Biochemist: This site on a bacterial DUF4440 domain-containing protein is largely loop and strand, mixing greasy side chains with polar groups. How does a helical minibinder cover the former while satisfying the latter?

The target: MEELHEVAAALRAREPLFHREAFGLTREYHERMTESDFWEVGASGRRYSREYIIESLEKRYASLIRTTWYIEDFQCREIAEQNYLVTYTLFQGERLSRRSTIWRRSGSDWKVVYHQGTLVE

The starting binder: SGKDVTIEEVKAVLRAAQAALDEFESAVRDEGVKPDKELRKAWAKLLGKGQKLEGYLEDEIIFKKKQKEVKALFKIVKKAIKKLKKLIKEAKKR

Predicted structure:
Amino acid sequence: MEELHEVAAALRAREPLFHREAFGLTREYHERMTESDFWEVGASGRRYSREYIIESLEKRYASLIRTTWYIEDFQCREIAEQNYLVTYTLFQGERLSRRSTIWRRSGSDWKVVYHQGTLVE
Amino acid sequence: SGKDVTIEEVKAVLRAAQAALDEFESAVRDEGVKPDKELRKAWAKLLGKGQKLEGYLEDEIIFKKKQKEVKALFKIVKKAIKKLKKLIKEAKKR
């Protein structure tokens, strides 16, 4: 049985969601890491589909100035068998948001079930 | 010359900007630096101004037409790189 601290380390390496170049810059990777019914709510409150997010990521990685970020208050909790809630605060330049991601262990892979951001004043 | 800024000069400063932004990420993620308000503002400024300057590379006609704005932003980005790197160095000493 994998200990929670090992799970937390693996998921910290994958967060913030879709900003980890080491895990993939391709459509194939992003399709593999998301459930087929994945969706998210952006920090603005808008809902985004899986396909829209994947297409947006492909465009982002072409820039000379890529968005840099850092996180604080990373927490990982098991909420059901093989399902984990990750929460953290994300700084993206002037933008500050609280993030939550539901991750599901799928064999040797990790898949995102849901992600939501909320802007902080 | 001191007249116009070339596309290649802008690309070079953007690579330097990205390197400084990467240095900030490493300091915070790998070396335990907790950014104070001043360091965070310097980081945000370089990121925002760098992205704006990069936007001028999308259309060569606009780049040449808007040289006054490009030159001003180019200078701002260069100063922002220096300030961020200085503040990172100071933060690592604390």

Structural biologist: Much of the site runs from target S63 to I71, with F91 to E94 alongside, and the binder meets it with its first two helices. Every structure and outcome here is a computed view of the interface, with no laboratory measurement behind it.

Biochemist: Are E25Q and L47Q together expected to increase the binder's affinity?

Structural biologist: Yes, a large increase is expected, and this mutant becomes the baseline. On helix 2, L47 only grazes the target, whereas Q47 packs against target T67 and hydrogen-bonds to T68, including its backbone. On helix 1, Q25 keeps the glutamate's T68 contact and bond to the W69 backbone, and adds packing on W69. Amides can both donate and accept hydrogen bonds, which plausibly suits this polar stretch, though neither mutation can claim the gain alone.

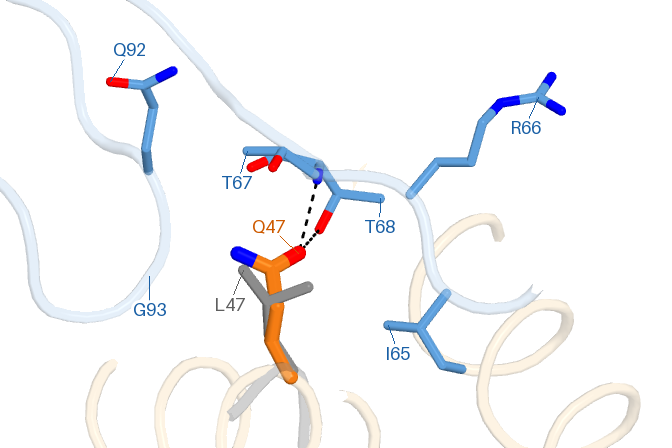
L47Q near target I65 to T68, Q92 and G93, with the old side chain gray, the new one orange and target residues blue. Dashes in these pictures mark polar contacts in a single prediction; only those that persist from model to model count as bonds in the text.

Biochemist: Is R40K with G50A bad news for binding?

Structural biologist: No, the prediction is neutral, so the baseline stays. Both sit on helix 2. R40 skims target Y70 and F91, and K40 skims only Y70. A50 and binder E54 now pack against target I65, apparently too little to matter.

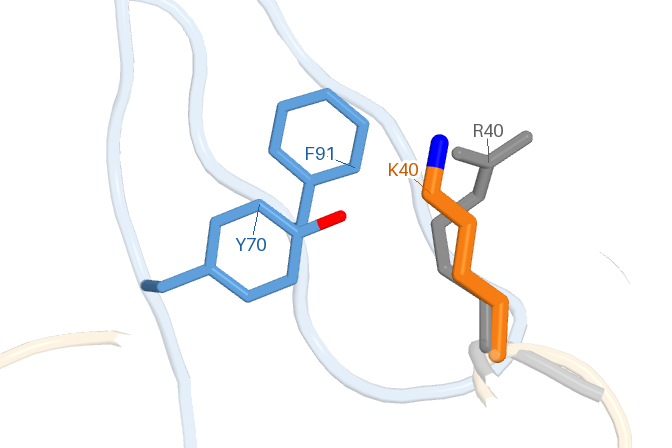
R40K beside target Y70 and F91.

Biochemist: Does binding survive L14E intact?

Structural biologist: No, it is predicted to weaken. L14, on helix 1, rests against target L64 and I65, while glutamate keeps only I65. A charged group is probably a poor partner for that hydrophobic pair.

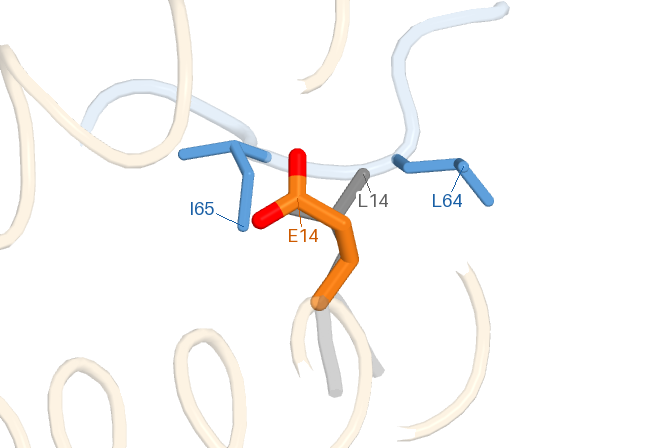
L14E beside target L64 and I65.

Biochemist: Should Q18F with Q47S raise affinity?

Structural biologist: No, a large drop is expected. On helix 1, F18 packs against target I65, R66 and T68 but cannot make the glutamine's hydrogen bond to the R66 backbone. S47 appears too short to keep the T67 packing and T68 bonds. Either loss could be responsible.

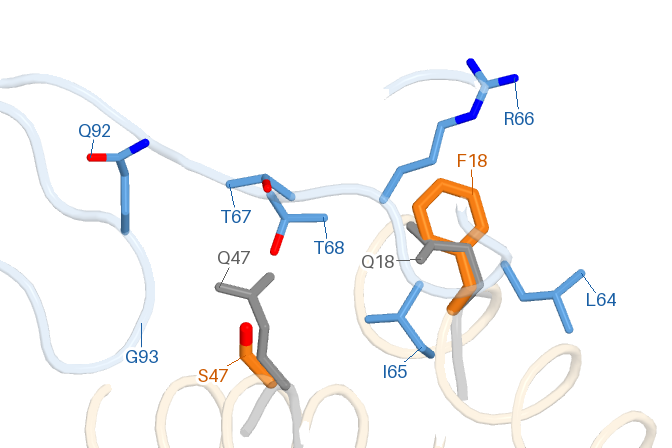
Q18F and Q47S near target L64 to T68, Q92 and G93.

Biochemist: Is A17L with R29K bad news?

Structural biologist: Yes, predicted binding suffers badly. In the baseline's first helix, A17 just brushes target I65, and R29 packs on W69 close to the like charge of target R20. The mutant cannot be placed on the target with confidence, so there are no new contacts to read. Leucine may crowd the interface, but that is a guess.

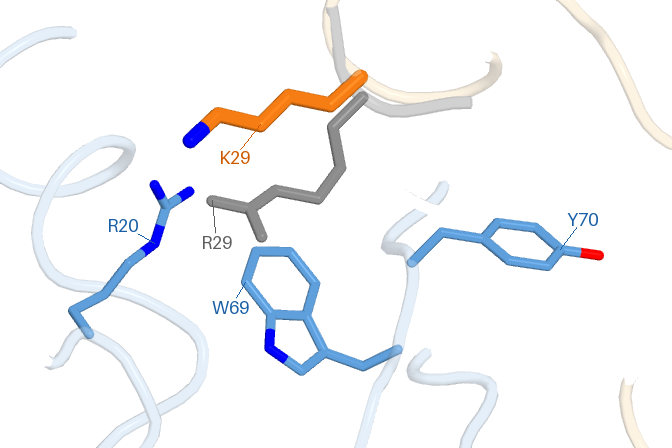
R29K near target R20, W69 and Y70.

Biochemist: Does binding come through A17Y and W43S intact?

Structural biologist: No, it is predicted to weaken sharply, again with no reliable binding arrangement. W43, on helix 2, hydrogen-bonds to target T68 and spans T68 to Y70 and F91 to G93. Serine could hardly fill that space, although the bulky tyrosine at 17 may also contribute.

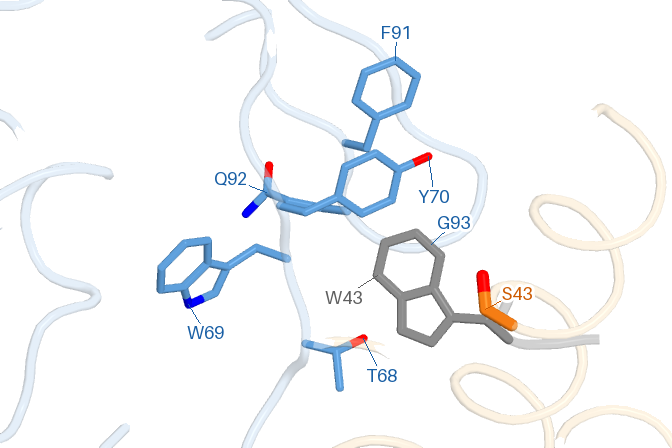
W43S near target T68 to Y70 and F91 to G93.

Biochemist: Is L14Q expected to increase affinity?

Structural biologist: No, a decrease is expected. Like glutamate, glutamine keeps target I65 and loses L64. Since a neutral replacement also does worse, the likely problem is the loss of leucine's hydrophobic fit rather than charge alone.

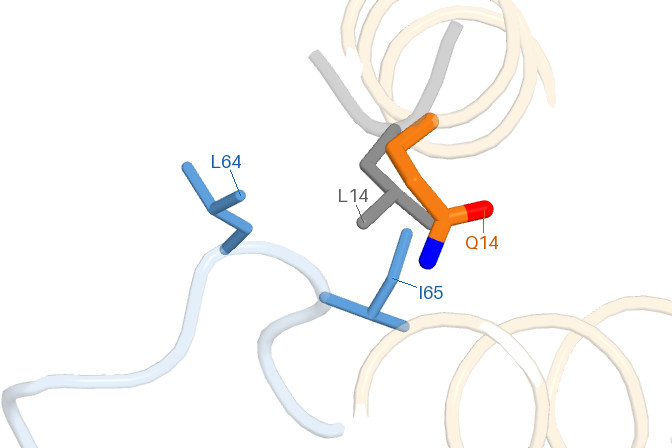
L14Q beside target L64 and I65.

Biochemist: Does L21V spell trouble for binding?

Structural biologist: Yes, modelled binding falls steeply. Both side chains pack on target T68 from helix 1, and binder E54 even gains a hydrogen bond to target S63, so the contacts don't explain it. Valine's shorter reach or lower helix propensity might.

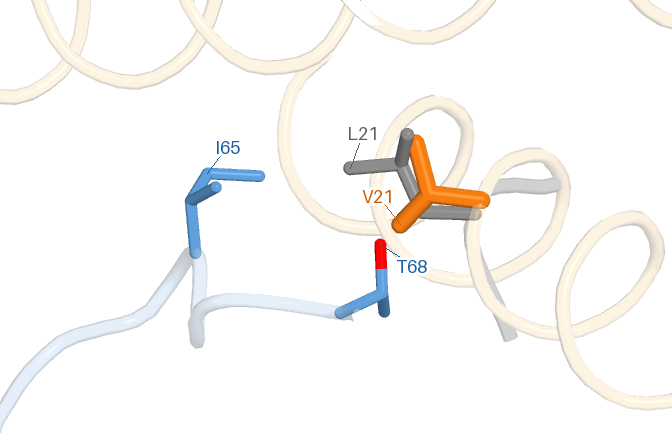
L21V beside target I65 and T68.

Biochemist: Does binding survive R29Q and R40Q intact?

Structural biologist: Yes, and it is predicted to improve, making this the baseline. Q29 removes the positive charge near target R20, keeps W69, adds packing on Y70, and hydrogen-bonds to R12 and the I71 backbone. Q40 hydrogen-bonds to Y70, which the arginine hardly reached. Reduced repulsion and new bonds could both help; their shares are unknown.

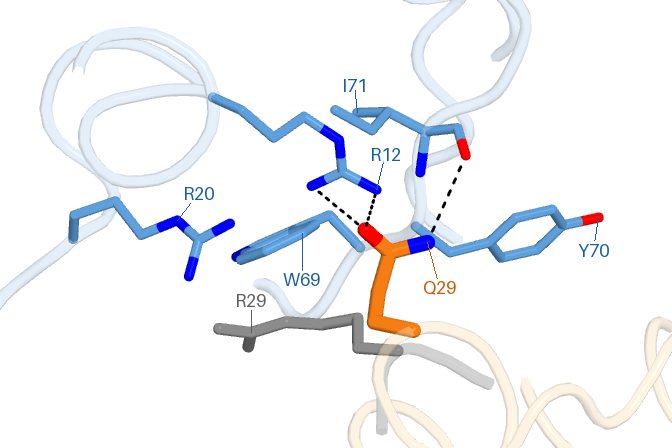
R29Q near target R12, R20 and W69 to I71.

Biochemist: Should we expect higher affinity from F24W with L57E?

Structural biologist: No, lower. On helix 1, W24 extends the phenylalanine's contact with target Y70 to T68 and W69, and binder Q47 gains packing on T68. But binder K11, L21 and Q29 lose their packing on L64, T68 and Y70, respectively, so the larger ring may displace its neighbours. Position 57, on helix 2, only grazes L64 either way, though its new charge could matter too.

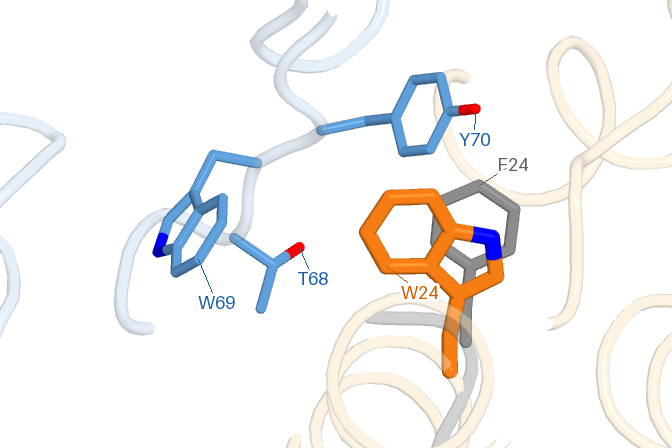
F24W beside target T68, W69 and Y70.

Biochemist: Is A17I with Q25M bad news for binding?

Structural biologist: Yes, the predicted loss is large. M25 still packs on target T68 and W69 but gives up the glutamine's hydrogen bonds to W69. I17 now packs against I65, while binder Q18 loses that contact. Every mutant enlarging A17 so far fares badly, but each carries a second mutation, so crowding remains a suspicion.

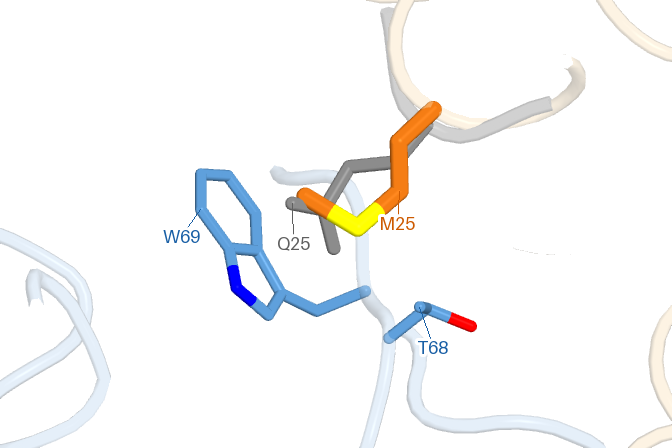
Q25M beside target T68 and W69.

Biochemist: Does binding hold up under D22E?

Structural biologist: Yes, and the prediction improves, so E22 joins the baseline. Aspartate, on helix 1, only skims target T68, while glutamate forms a salt bridge with target R66. The charge is unchanged, so the extra methylene probably supplies the necessary reach.

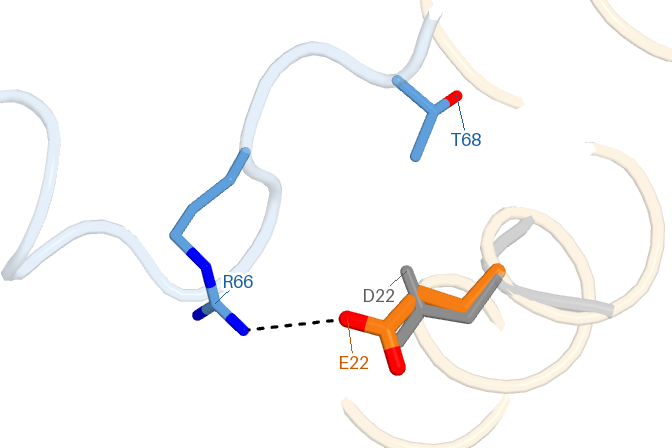
D22E near target R66 and T68.

Biochemist: Is W43L expected to increase affinity?

Structural biologist: No, a decrease is expected. Leucine loses the hydrogen bond and broad packing of tryptophan, merely brushing target T68 and G93. Other contacts shuffle, with binder F24 moving from Y70 to T68, for example. Hydrophobicity alone seems no substitute for the large indole ring.

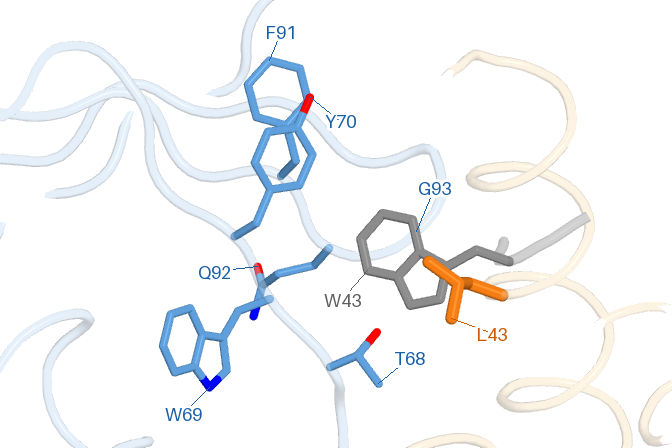
W43L near target T68 to Y70 and F91 to G93.

Biochemist: Is A20V bad news?

Structural biologist: No, it is computed to be about neutral, and the baseline stands. Although binder position 20 lies on helix 1, neither alanine nor valine makes lasting contact with the target.

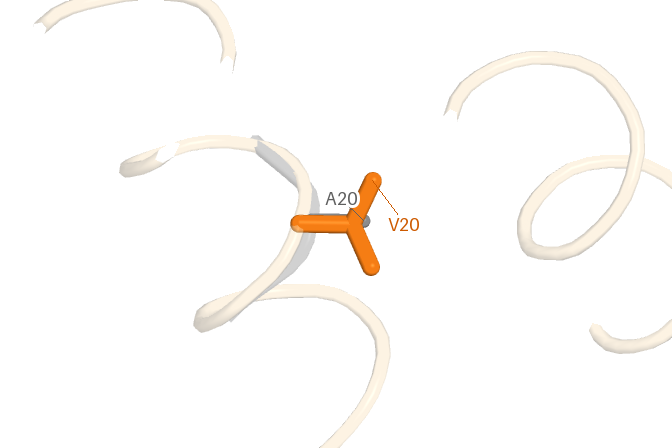
A20V, with no target residue close enough to draw.

Biochemist: Does binding survive E23D and E54Q intact?

Structural biologist: Yes, predicted binding is about the same, and neither is kept. Position 23, on helix 1, has no stable contact before or after. On helix 2, Q54 trades packing on target S63 for I65 and preserves the hydrogen bonds to the L64 and I65 backbone, which evidently need no charge.

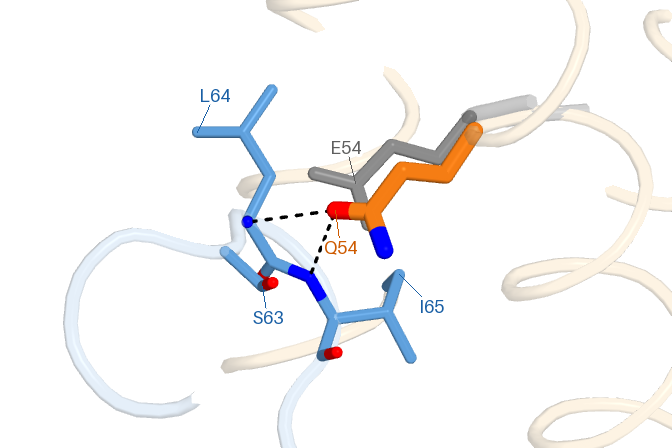
E54Q beside target S63, L64 and I65.

Biochemist: Should E38D with I61A raise affinity?

Structural biologist: No, no real change is expected, so the baseline stays. These positions, on helices 2 and 3, have no persistent target contact in either form, which probably explains the indifference.

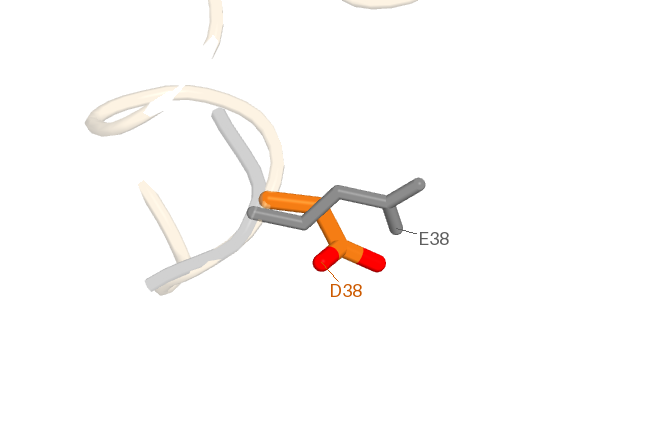
E38D, with no target residue near enough to show.

Biochemist: Is E54Q with V70I bad news for binding?

Structural biologist: No, the prediction is neutral and the baseline is unchanged. Q54 again holds the backbone bonds, here packing on target S63, L64 and I65. Binder position 70, on helix 3, engages the target with neither side chain.

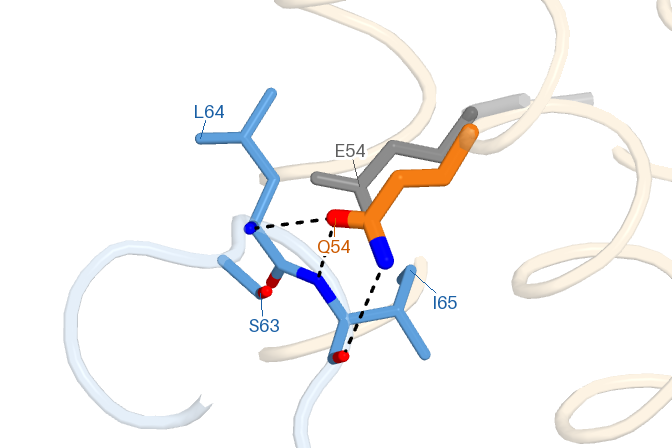
E54Q near target S63 to I65.

Biochemist: Does binding survive E54Q with I61A intact?

Structural biologist: Yes, it is predicted to hold about level, so neither is adopted. Q54 packs on target L64 and I65 and bonds to their backbone, while position 61 stays out of contact. Across these pairings, glutamate and glutamine look interchangeable at 54.

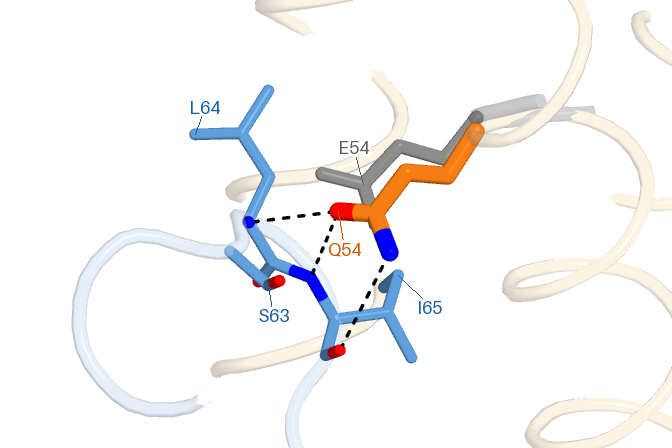
E54Q alongside target S63, L64 and I65.

Biochemist: Which design comes out best overall?

Structural biologist: The baseline carrying D22E, E25Q, R29Q, R40Q and L47Q. It is predicted to bind far better than the start, with a confidently modelled interface.

Its sequence: SGKDVTIEEVKAVLRAAQAALEEFQSAVQDEGVKPDKELQKAWAKLQGKGQKLEGYLEDEIIFKKKQKEVKALFKIVKKAIKKLKKLIKEAKKR

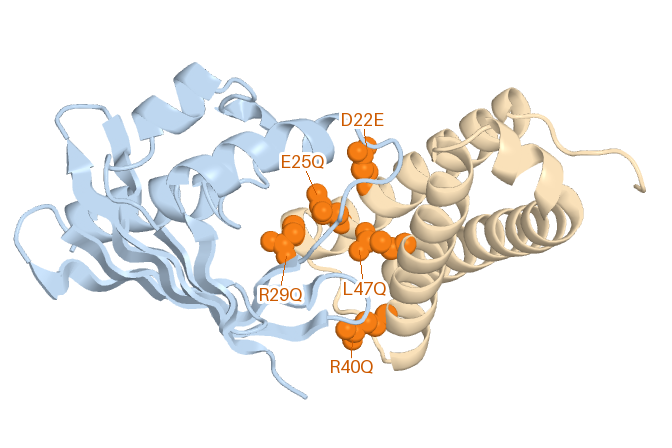
The final complex, with the target pale blue, the binder pale orange and side chains that differ from the start as orange spheres.

Biochemist: So what does this target want from a binder?

Structural biologist: The predictions favor leucine at binder position 14 against target L64 and I65, leucine at 21 against I65 and T68, and tryptophan at 43 across T68 to Y70 and F91 to G93. Single mutations support each choice, as they do a glutamate at 22 long enough to reach target R66.

Around these, they favor hydrogen-bonding side chains: glutamines at 18, 25, 29 and 47 for the target backbone from R66 to I71, another at 40 for Y70, and glutamate or glutamine at 54 for the L64 and I65 backbone. That evidence comes from paired mutations, so individual contributions are less certain.

They argue against polar residues at 14, valine at 21 and smaller side chains at 43. More tentatively, avoid enlarging A17 or F24, removing the amides at 18, 25 and 47, or placing a positive charge at 29 near target R20.